The target is Immunity protein 26 from Flavobacterium, though the sequence used may cover only one of its domains.

Target sequence: MFEERNLLYFEEYYFENGDPAKPKYFLVLKRDENGIMIISLPSSVQNISVPENKKHGCINLPVVNFGCYFFENQVAITECGFGFPFDTFVYAYWITDKTIETIDYIYKPKDYSLIGRLTIQEYQDVLTCLKNSPNIKSKYRKLL

Its binding site spans strands, loops and a short helical stretch. Much of the surface is nonpolar or aromatic, including Pro51, Leu61, Val64, Phe66, Phe89, Tyr91, Tyr93 and Trp94, with lysines such as Lys22 and Lys98 alongside. The starting design is a 64-residue minibinder that meets this site with two helices and the loop between them.

Starting binder: NNMTPQEQAEALFERVVARLVAKEHGKGDDDRMALRDQVMGSYFEGDFDAMLDYLRQIEALLDQ

Predicted complex (target, then binder):
């Protein structure tokens, strides 16, 4: 279900450029009658060590004109209490838009699962962070 | 007597990010792009030599 705040998981996501299919998480940011604005998270197994002084939430790095949103491992982000089992980041330049028609042509409901729905607070924090990021494309900044 | 490793890493980071922003997203999620989490981790650790190494790997993949 492609509703705002939904965190979705595709076990075999197919890329338009023909890259090999792989697992992908997507967060639905906005939805209207024509399509959805989504953001992907990295699909690779994450083996990073993030220092403990980095806190869950928006990170601004003005020296390098960059911003991102940090999901700290095991910090609950959904209403049901899901947290990623790894540290990861979301980058504003990974925002894209899709039509529901395109998704339904390629995928059946069994091909993806709903992990959970972000709490309202987490969702608002993510949107605010992405909107304010130096790396967001202006067409998406206007829509957030 | 030139740029420190941190200054070099930060300069390359800005250049690589600019290329990543210009790339059309949603047409593919490349494993090469997953190196960015490694870049962020090394940046936060202050390991600028590792940060440069990861950035150069991303740059090489972008050159393909």
């Amino acid at each position: 279900m492609f509703e705002e705040r939904n965190l979705l998981y595709f076990e075999e996501y197919y890329f338009e450029n023909g890259d090999p299919a792989k697992p992908k998480y997507f967060l639905v940011l906005k939805r209207d009658e024509n399509g959805i604005m989504i953001i992907s998270l990295p699909s690779s197994v994450q083996n990073i060590s993030v220092p403990e002084n980095k806190k869950h939430g928006c990170i601004n790095l003005p020296v390098v004109n960059f911003g991102c949103y940090f999901f700290e491992n095991q910090v609950a982000i959904t209403e049901c209490g899901f947290g990623f089992p790894f540290d990861t980041f979301v980058y504003a330049y990974w925002i894209t838009d899709k039509t529901i028609e395109t998704i339904d042509y390629i995928y059946k409901p069994k091909d993806y699962s709903l992990i959970g729905r972000l709490t309202i607070q987490e969702y608002q924090d993510v949107l605010t962070c992405l909107k304010n990021s130096p790396n967001i494309k202006s067409k998406y900044r206007k829509l957030l | 007597n030139n740029m420190t490793p941190q200054e070099q890493a930060e300069a390359l980071f800005e250049r690589v990010v600019a290329r990543l922003v210009a790339k059309e997203h949603g047409k593919g999620d490349d494993d090469r792009m997953a190196l960015r989490d490694q870049v962020m981790g090394s940046y936060f650790e202050g390991d600028f030599d590792a940060m440069l190494d990861y950035l150069r790997q991303i740059e090489a993949l972008l050159d393909q």

All structures and binding effects described here are inferred by computation, not observed in experiments. Every edit is made in the binder, and each variant is compared with the baseline, the best design up to that point.

## Variant 1: positions 29, 44 and 45

Asp29Arg/Phe44Tyr/Glu45Lys is predicted to be strongly deleterious, and the binder can no longer be placed reliably. In the baseline, loop residue Asp29 lies against target Phe15 and Lys22, while Phe44 and Glu45 of the second helix meet target Pro51. Arginine may be repelled by the lysine, or tyrosine's hydroxyl may suit the mostly nonpolar patch poorly, but the effects cannot be separated.

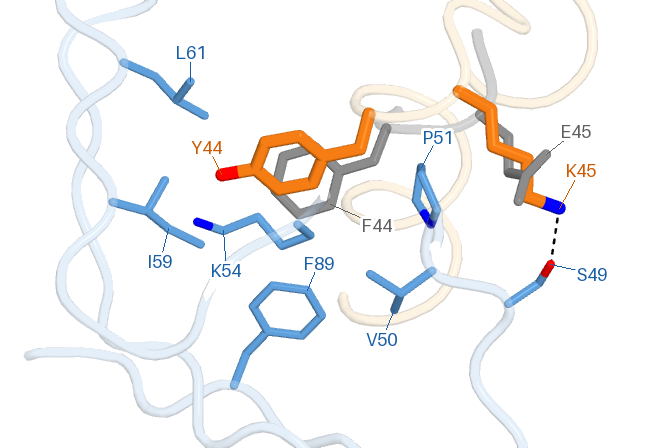
Phe44Tyr/Glu45Lys near target Pro51, Lys54 and Phe89, with old side chains in gray, new ones in orange and target residues in blue. Each close-up shows one of several predicted models, with close polar atoms joined by dashes; only those that persist from model to model count as bonds in the text.

## Variant 2: position 44

Phe44Leu makes the design more likely to bind, by the model, and becomes the baseline. Leucine keeps the packing against target Pro51, Lys54 and Phe89 but gives up Ile59 and Leu61. Elsewhere, binder Asp31 gains a hydrogen bond to the backbone of target Ser43. The smaller hydrophobic side chain may let the second helix settle more comfortably.

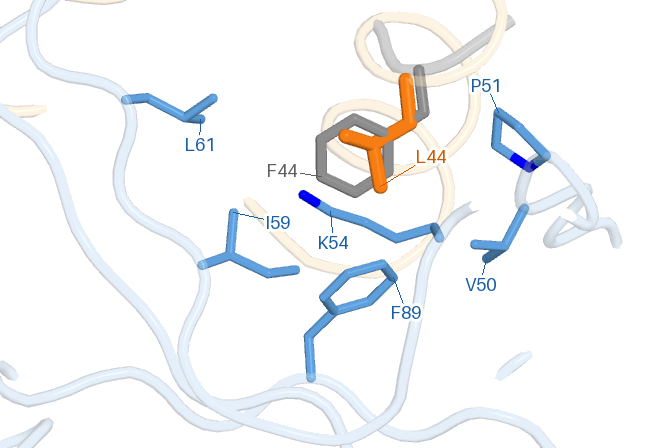
Phe44Leu among target Pro51, Lys54, Ile59, Leu61 and Phe89.

## Variant 3: positions 20, 44 and 45

With Leu20Phe/Leu44Lys/Glu45Tyr, the design is far less likely to bind, by the model, and no dependable complex emerges. Leu20, in the first helix, had rested on target Tyr93, and Glu45 on target Pro51. Lysine at 44 is a plausible culprit, since it brings positive charge into a hydrophobic contact beside target Lys54.

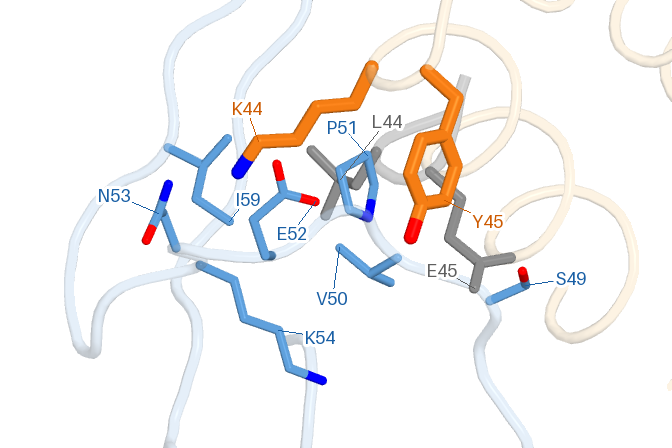
Leu44Lys/Glu45Tyr beside target Pro51, Lys54 and Ile59.

## Variant 4: positions 31 and 40

Asp31Tyr/Met40Asn is predicted to be highly deleterious, leaving the binder's position uncertain. Both edits remove a chemical match in the second helix. Asp31 forms salt bridges with target Lys22 and Lys24, which tyrosine cannot do. Met40 lies on target Phe66, Phe89 and Tyr91, an aromatic surface that a short polar amide would probably cover poorly.

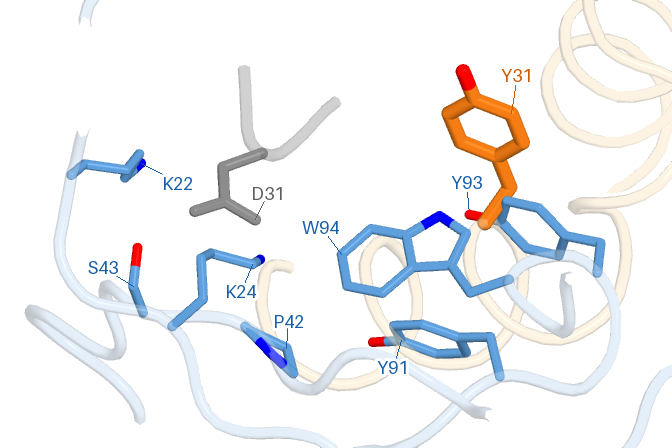
Asp31Tyr, laid onto the baseline's pose, near target Lys22, Lys24 and Ser43.

## Variant 5: positions 34 and 37

The model makes Ala34Gln/Asp37His much less likely to bind and finds no convincing arrangement for it. In the baseline's second helix, Ala34 touches target Trp94 and Asp37 touches target Ile48. Both replacements are larger, so crowding is a possible explanation.

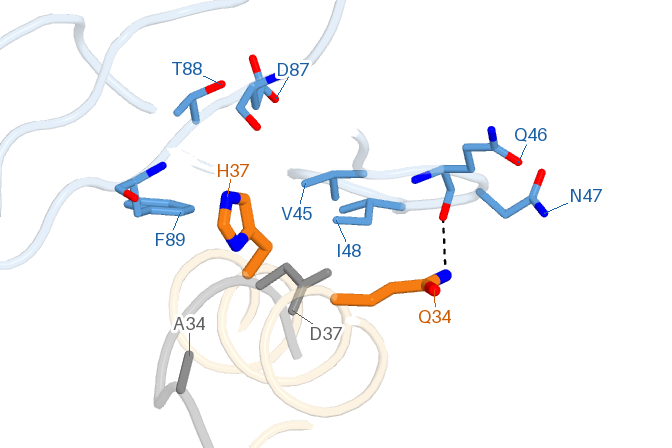
Ala34Gln/Asp37His near target Gln46, Ile48, Thr88 and Phe89.

## Variant 6: positions 10 and 43

A large deleterious effect is predicted for Glu10Phe/Tyr43Lys, whose docking is unresolved. Glu10 in the first helix and Tyr43 in the second both pack against target Val64, and Tyr43 also covers target Leu61. Replacing that ring with a charged chain could weaken the nonpolar contact, although the edit at 10 may matter as much.

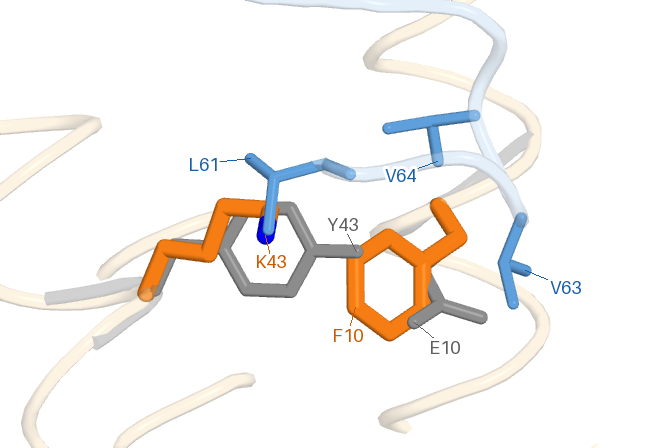
Glu10Phe/Tyr43Lys, laid onto the baseline's pose, beside target Leu61, Val63 and Val64.

## Variant 7: position 10

Glu10Lys alone leaves the design far less likely to bind, by the model. Where glutamate packed on target Val64, lysine only grazes Val63 and Val64. The binder shifts, making new contacts but losing those of its Glu14 with target Val64 and its Lys27 with the backbone of target Glu16. Glu10 has no salt bridge to the target, so the contacts do not explain why reversing its charge costs so much.

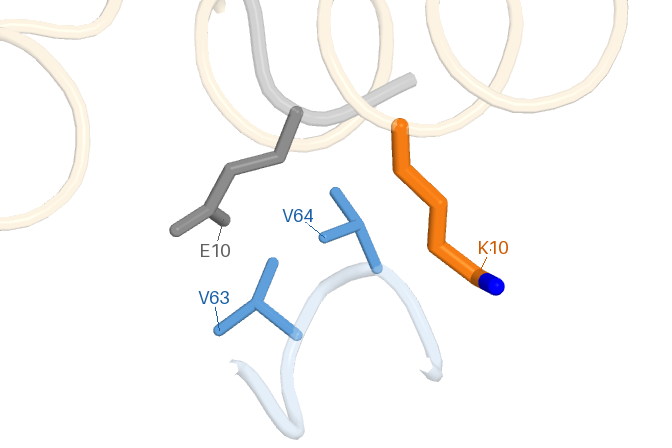
Glu10Lys next to target Val63 and Val64.

## Variant 8: positions 28 and 37

Gly28Val/Asp37Ile is predicted to be severely deleterious, with no trustworthy bound structure. Gly28 only brushes the target around Phe15, but glycine permits loop conformations that valine resists. Isoleucine might seem a good partner for target Ile48, which Asp37 touches, yet it lacks the aspartate's hydrogen-bonding ability. Either change could be responsible.

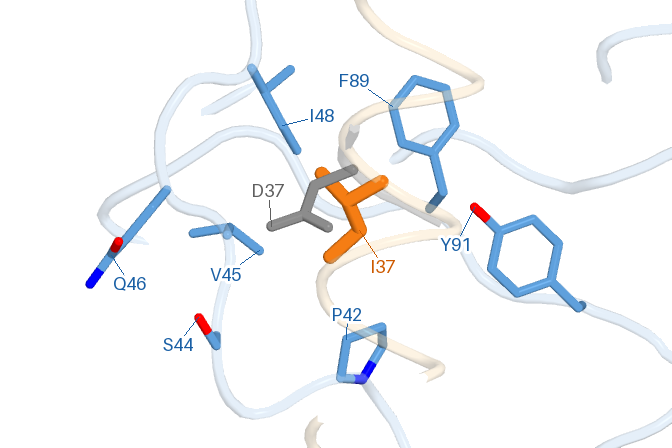
Asp37Ile, laid onto the baseline's pose, near target Ile48, Phe89 and Tyr91.

## Variant 9: positions 41 and 45

Gly41Ala/Glu45Arg is predicted to be beneficial, and both edits are carried forward. Gly41 hardly reached target Ser49, whereas alanine packs against target Val50 and generally stabilizes a helix better. Arg45 keeps the glutamate's contact with target Pro51 and adds a hydrogen bond to the backbone of Ser49. Both fit this target loop plausibly, and their shares of the gain are unknown.

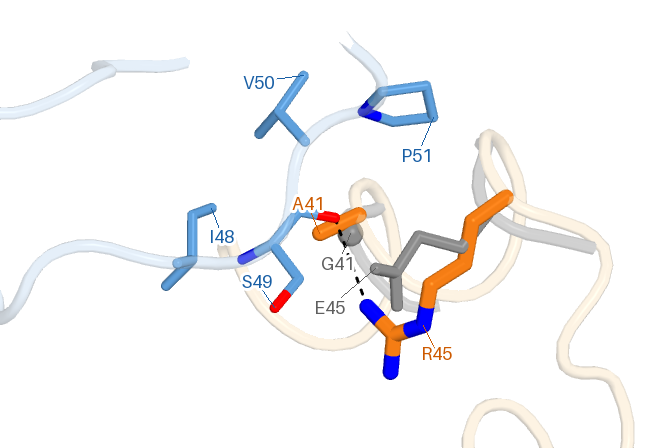
Gly41Ala/Glu45Arg along target Ile48, Ser49, Val50 and Pro51.

## Variant 10: position 31

On its own, Asp31Tyr is less likely to bind than the baseline, by the model. The salt bridges to target Lys22 and Lys24 and the hydrogen bond to the Ser43 backbone disappear, and tyrosine finds no lasting partner. Binder Lys27 also loses its backbone hydrogen bonds to target Glu16 and Asn17. The acid seems to help anchor the neighboring binder loop.

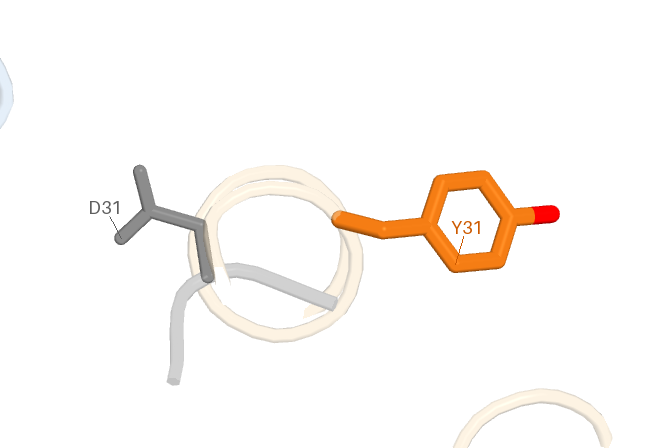
Asp31Tyr, with the old binder laid onto the new pose and no target residue close enough to draw.

## Variant 11: positions 28 and 34

The prediction for Gly28Gln/Ala34Gln is deleterious. Gln28 makes no persistent contact, and Gln34 trades alanine's packing on target Tyr93 and Trp94 for a faint touch on target Ser44. Binder Lys27 loses its backbone pairing and binder Asp29 leaves target Phe15. As in variants 5 and 8, small residues may fit these positions better, though neither is tested alone.

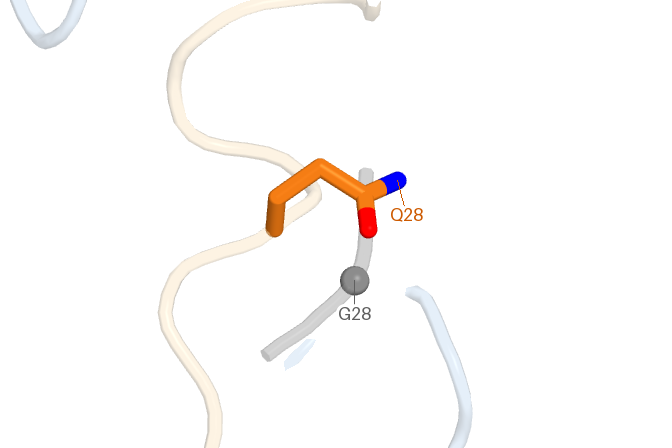
Gly28Gln, with the old binder laid onto the new pose and no target residue within drawing range.

## Variant 12: position 44

Leu44Tyr is predicted to be strongly deleterious. Tyrosine touches the same target residues that leucine does in this baseline, Pro51, Lys54, Ile59 and Phe89, so its partners alone do not explain the drop. Binder Asp37 gains a hydrogen bond to target Thr88, but binder Ala41 comes away from target Val50. The larger, hydroxyl-bearing ring may prop the helix up, which would fit leucine's advantage over phenylalanine.

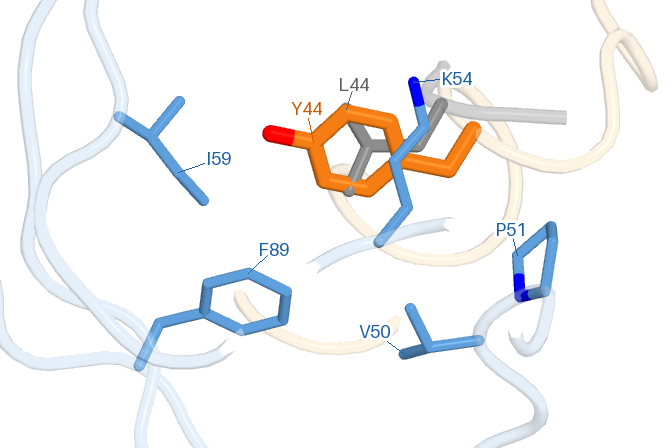
Leu44Tyr among target Val50, Pro51, Lys54, Ile59 and Phe89.

## Variant 13: positions 27, 37 and 38

By the model, Lys27Ala/Asp37Asn/Gln38Arg is much less likely to bind, and it has no well-defined place on the target. Lys27 had packed on target Glu16 as well as pairing with its backbone. Asp37 and Gln38 both lay against target Ile48. Alanine shortens the loop's side-chain reach and arginine brings charge to a nonpolar contact, but no single edit can be blamed.

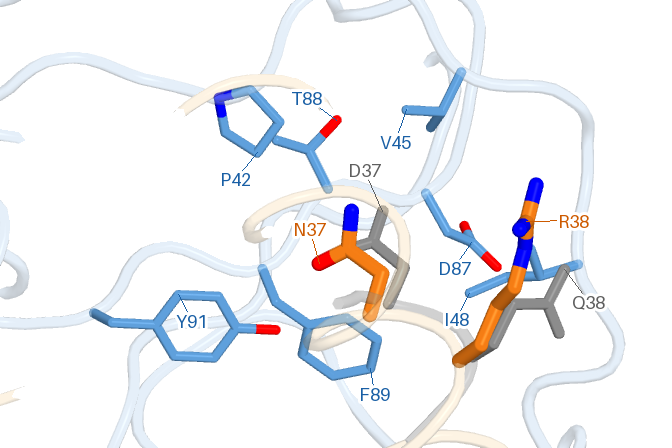
Asp37Asn/Gln38Arg, laid onto the baseline's pose, near target Ile48, Thr88, Phe89 and Tyr91.

## Variant 14: position 33

Met33Gln is predicted to be deleterious. Methionine, in the second helix, had no consistent target contact, while glutamine packs on target Trp94. However, binder Lys27 loses its backbone hydrogen bonds to target Glu16 and Asn17, and binder Asp29 leaves target Phe15. A new local contact apparently fails to offset the disturbed loop.

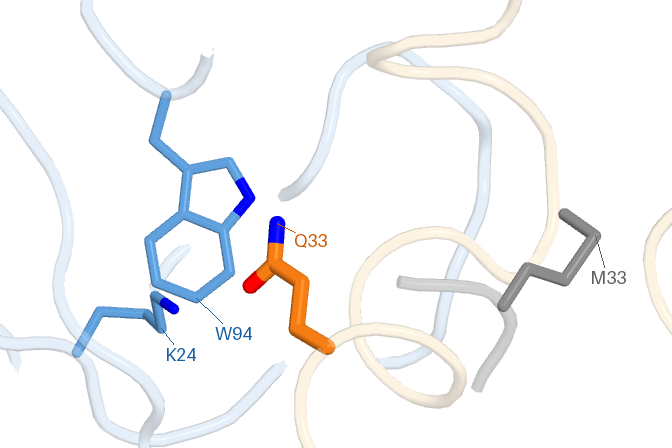
Met33Gln near target Lys24 and Trp94.

## Variant 15: positions 10 and 44

Glu10Ala/Leu44Val makes binding far less likely, by the model, and no credible complex forms. Both side chains become shorter. Alanine may fall short of target Val64, while valine may underfill the patch around target Pro51, Ile59 and Phe89 and is also less suited to a helix than leucine.

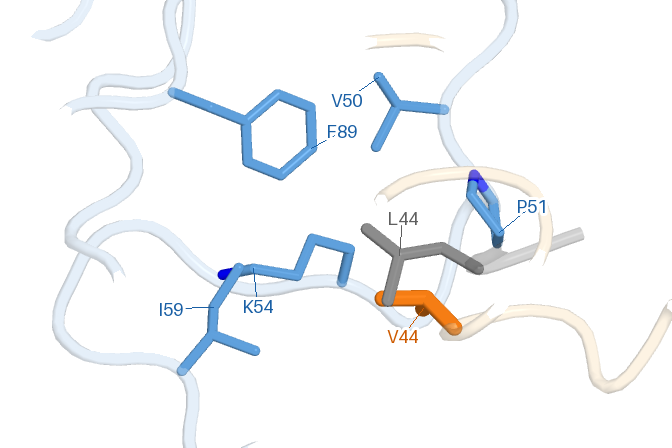
Leu44Val facing target Pro51, Lys54, Ile59 and Phe89.

## Variant 16: positions 27, 36 and 37

Lys27Glu/Arg36Met/Asp37Asn is predicted to be beneficial and becomes the baseline. In place of lysine's backbone pairing, Glu27 forms a salt bridge with target Lys98, hydrogen-bonds to target Tyr13 and the Glu16 backbone, and packs on target Phe15. These gains may outweigh its closeness to the like charge of Glu16.

Arg36 had only skimmed target Tyr91. Met36 lays a flexible nonpolar chain against target Phe66 and Tyr91, and its backbone hydrogen-bonds to the latter. Asn37 leaves target Ile48, stays on Phe89 and hydrogen-bonds to Thr88 and Tyr91. Credit belongs to the combination, especially since Asp37Asn also appears in variant 13 with the opposite outcome.

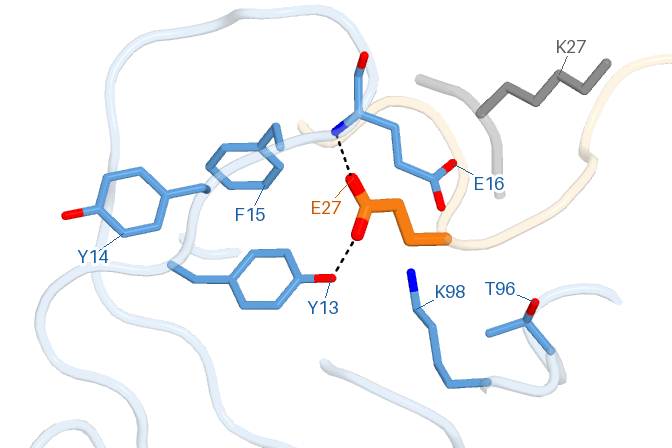
Lys27Glu, with the old binder laid onto the new pose, beside target Tyr13, Phe15, Glu16 and Lys98.

## Variant 17: positions 30, 40 and 45

The Asp30Asn/Met40Trp/Arg45Thr variant is less likely to bind, by the model. At the start of the second helix, Asn30 reduces a salt bridge with target Lys24 to a hydrogen bond and loses target Ser43. Trp40 keeps methionine's partners and adds target Gly67. Thr45 retains the hydrogen bond to the target Ser49 backbone but no longer packs on Pro51. Lost charge, lost packing or excess bulk could each contribute.

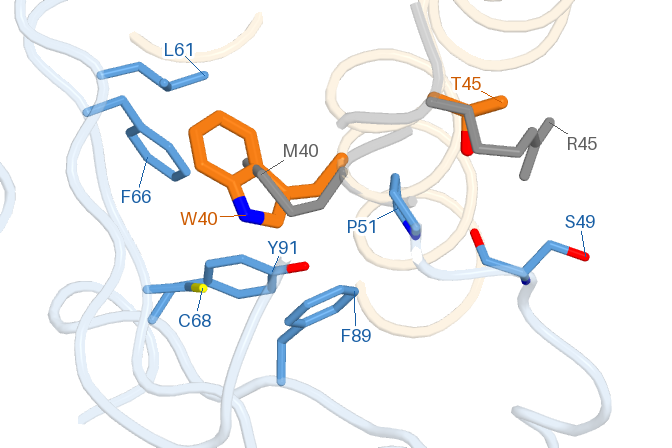
Met40Trp/Arg45Thr near target Ser49, Pro51, Leu61, Phe66, Phe89 and Tyr91.

## Variant 18: positions 14, 21 and 41

A deleterious effect is predicted for Glu14Lys/Val21Thr/Ala41Ile. In the first helix, Lys14 still packs on target Val64, but the more polar Thr21 leaves target Tyr93 for Asn135. Ile41 packs on target Ile48, which alanine now only skirts. Binder Glu24 also loses Tyr93, so a loosened hold on that target ring may outweigh the added packing.

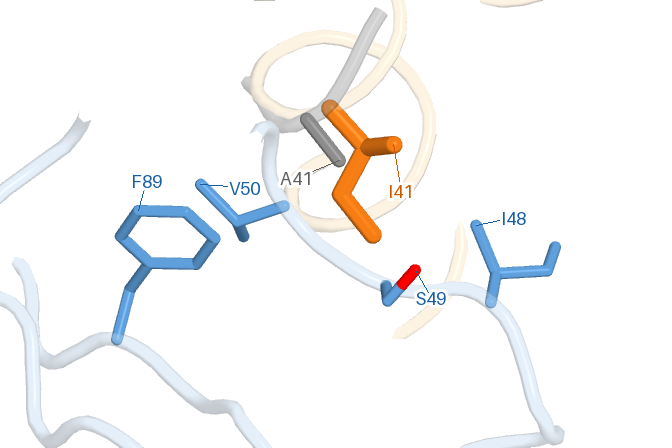
Ala41Ile beside target Ile48, Ser49, Val50 and Phe89.

## The resulting design

The best design is variant 16, which carries Lys27Glu/Arg36Met/Asp37Asn/Gly41Ala/Phe44Leu/Glu45Arg. By the model, it is far more likely to bind than the starting design, and its interface is predicted with confidence.

Final binder: NNMTPQEQAEALFERVVARLVAKEHGEGDDDRMALMNQVMASYLRGDFDAMLDYLRQIEALLDQ

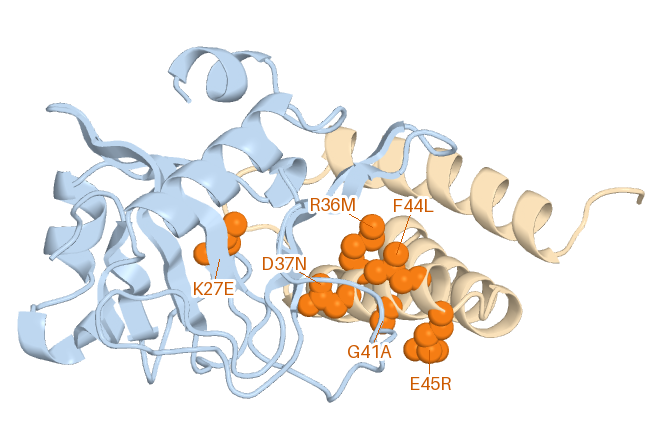
The final complex, with the target in pale blue, the binder in pale orange and side chains that differ from the start as orange spheres.

## What this target wants

The predictions favor a hydrophobic center of moderately sized side chains. Binder Met36 and Met40 cover target Phe66 and Tyr91, Tyr43 covers Leu61 and Val64, and Leu44 fits the patch around Pro51 and Phe89. Position 44 has the clearest evidence, with leucine preferred to both phenylalanine and tyrosine. On the first helix, binder Phe13, Val17, Leu20 and Val21 extend the nonpolar face across target Phe66 and Tyr93, and position 10 does best as glutamate.

Around this center, the predictions favor acids facing the target's lysines, with binder Glu27 at Lys98 and Asp30 at Lys24. Binder Asp31, which holds Lys24 in earlier baselines, is also worth keeping. Binder Asn37 supplies hydrogen bonds to target Thr88 and Tyr91, while Ala41 and Arg45 suit the target loop around Ser49, though these three are supported only in combination.

The changes to avoid are lysine at 10, tyrosine at 31 or 44 and glutamine at 33. More tentatively, the predictions disfavor larger residues at 28 and 34 and polar replacements in the hydrophobic center. An added contact is no guarantee of better predicted binding, particularly when the binder's loop loses its hold.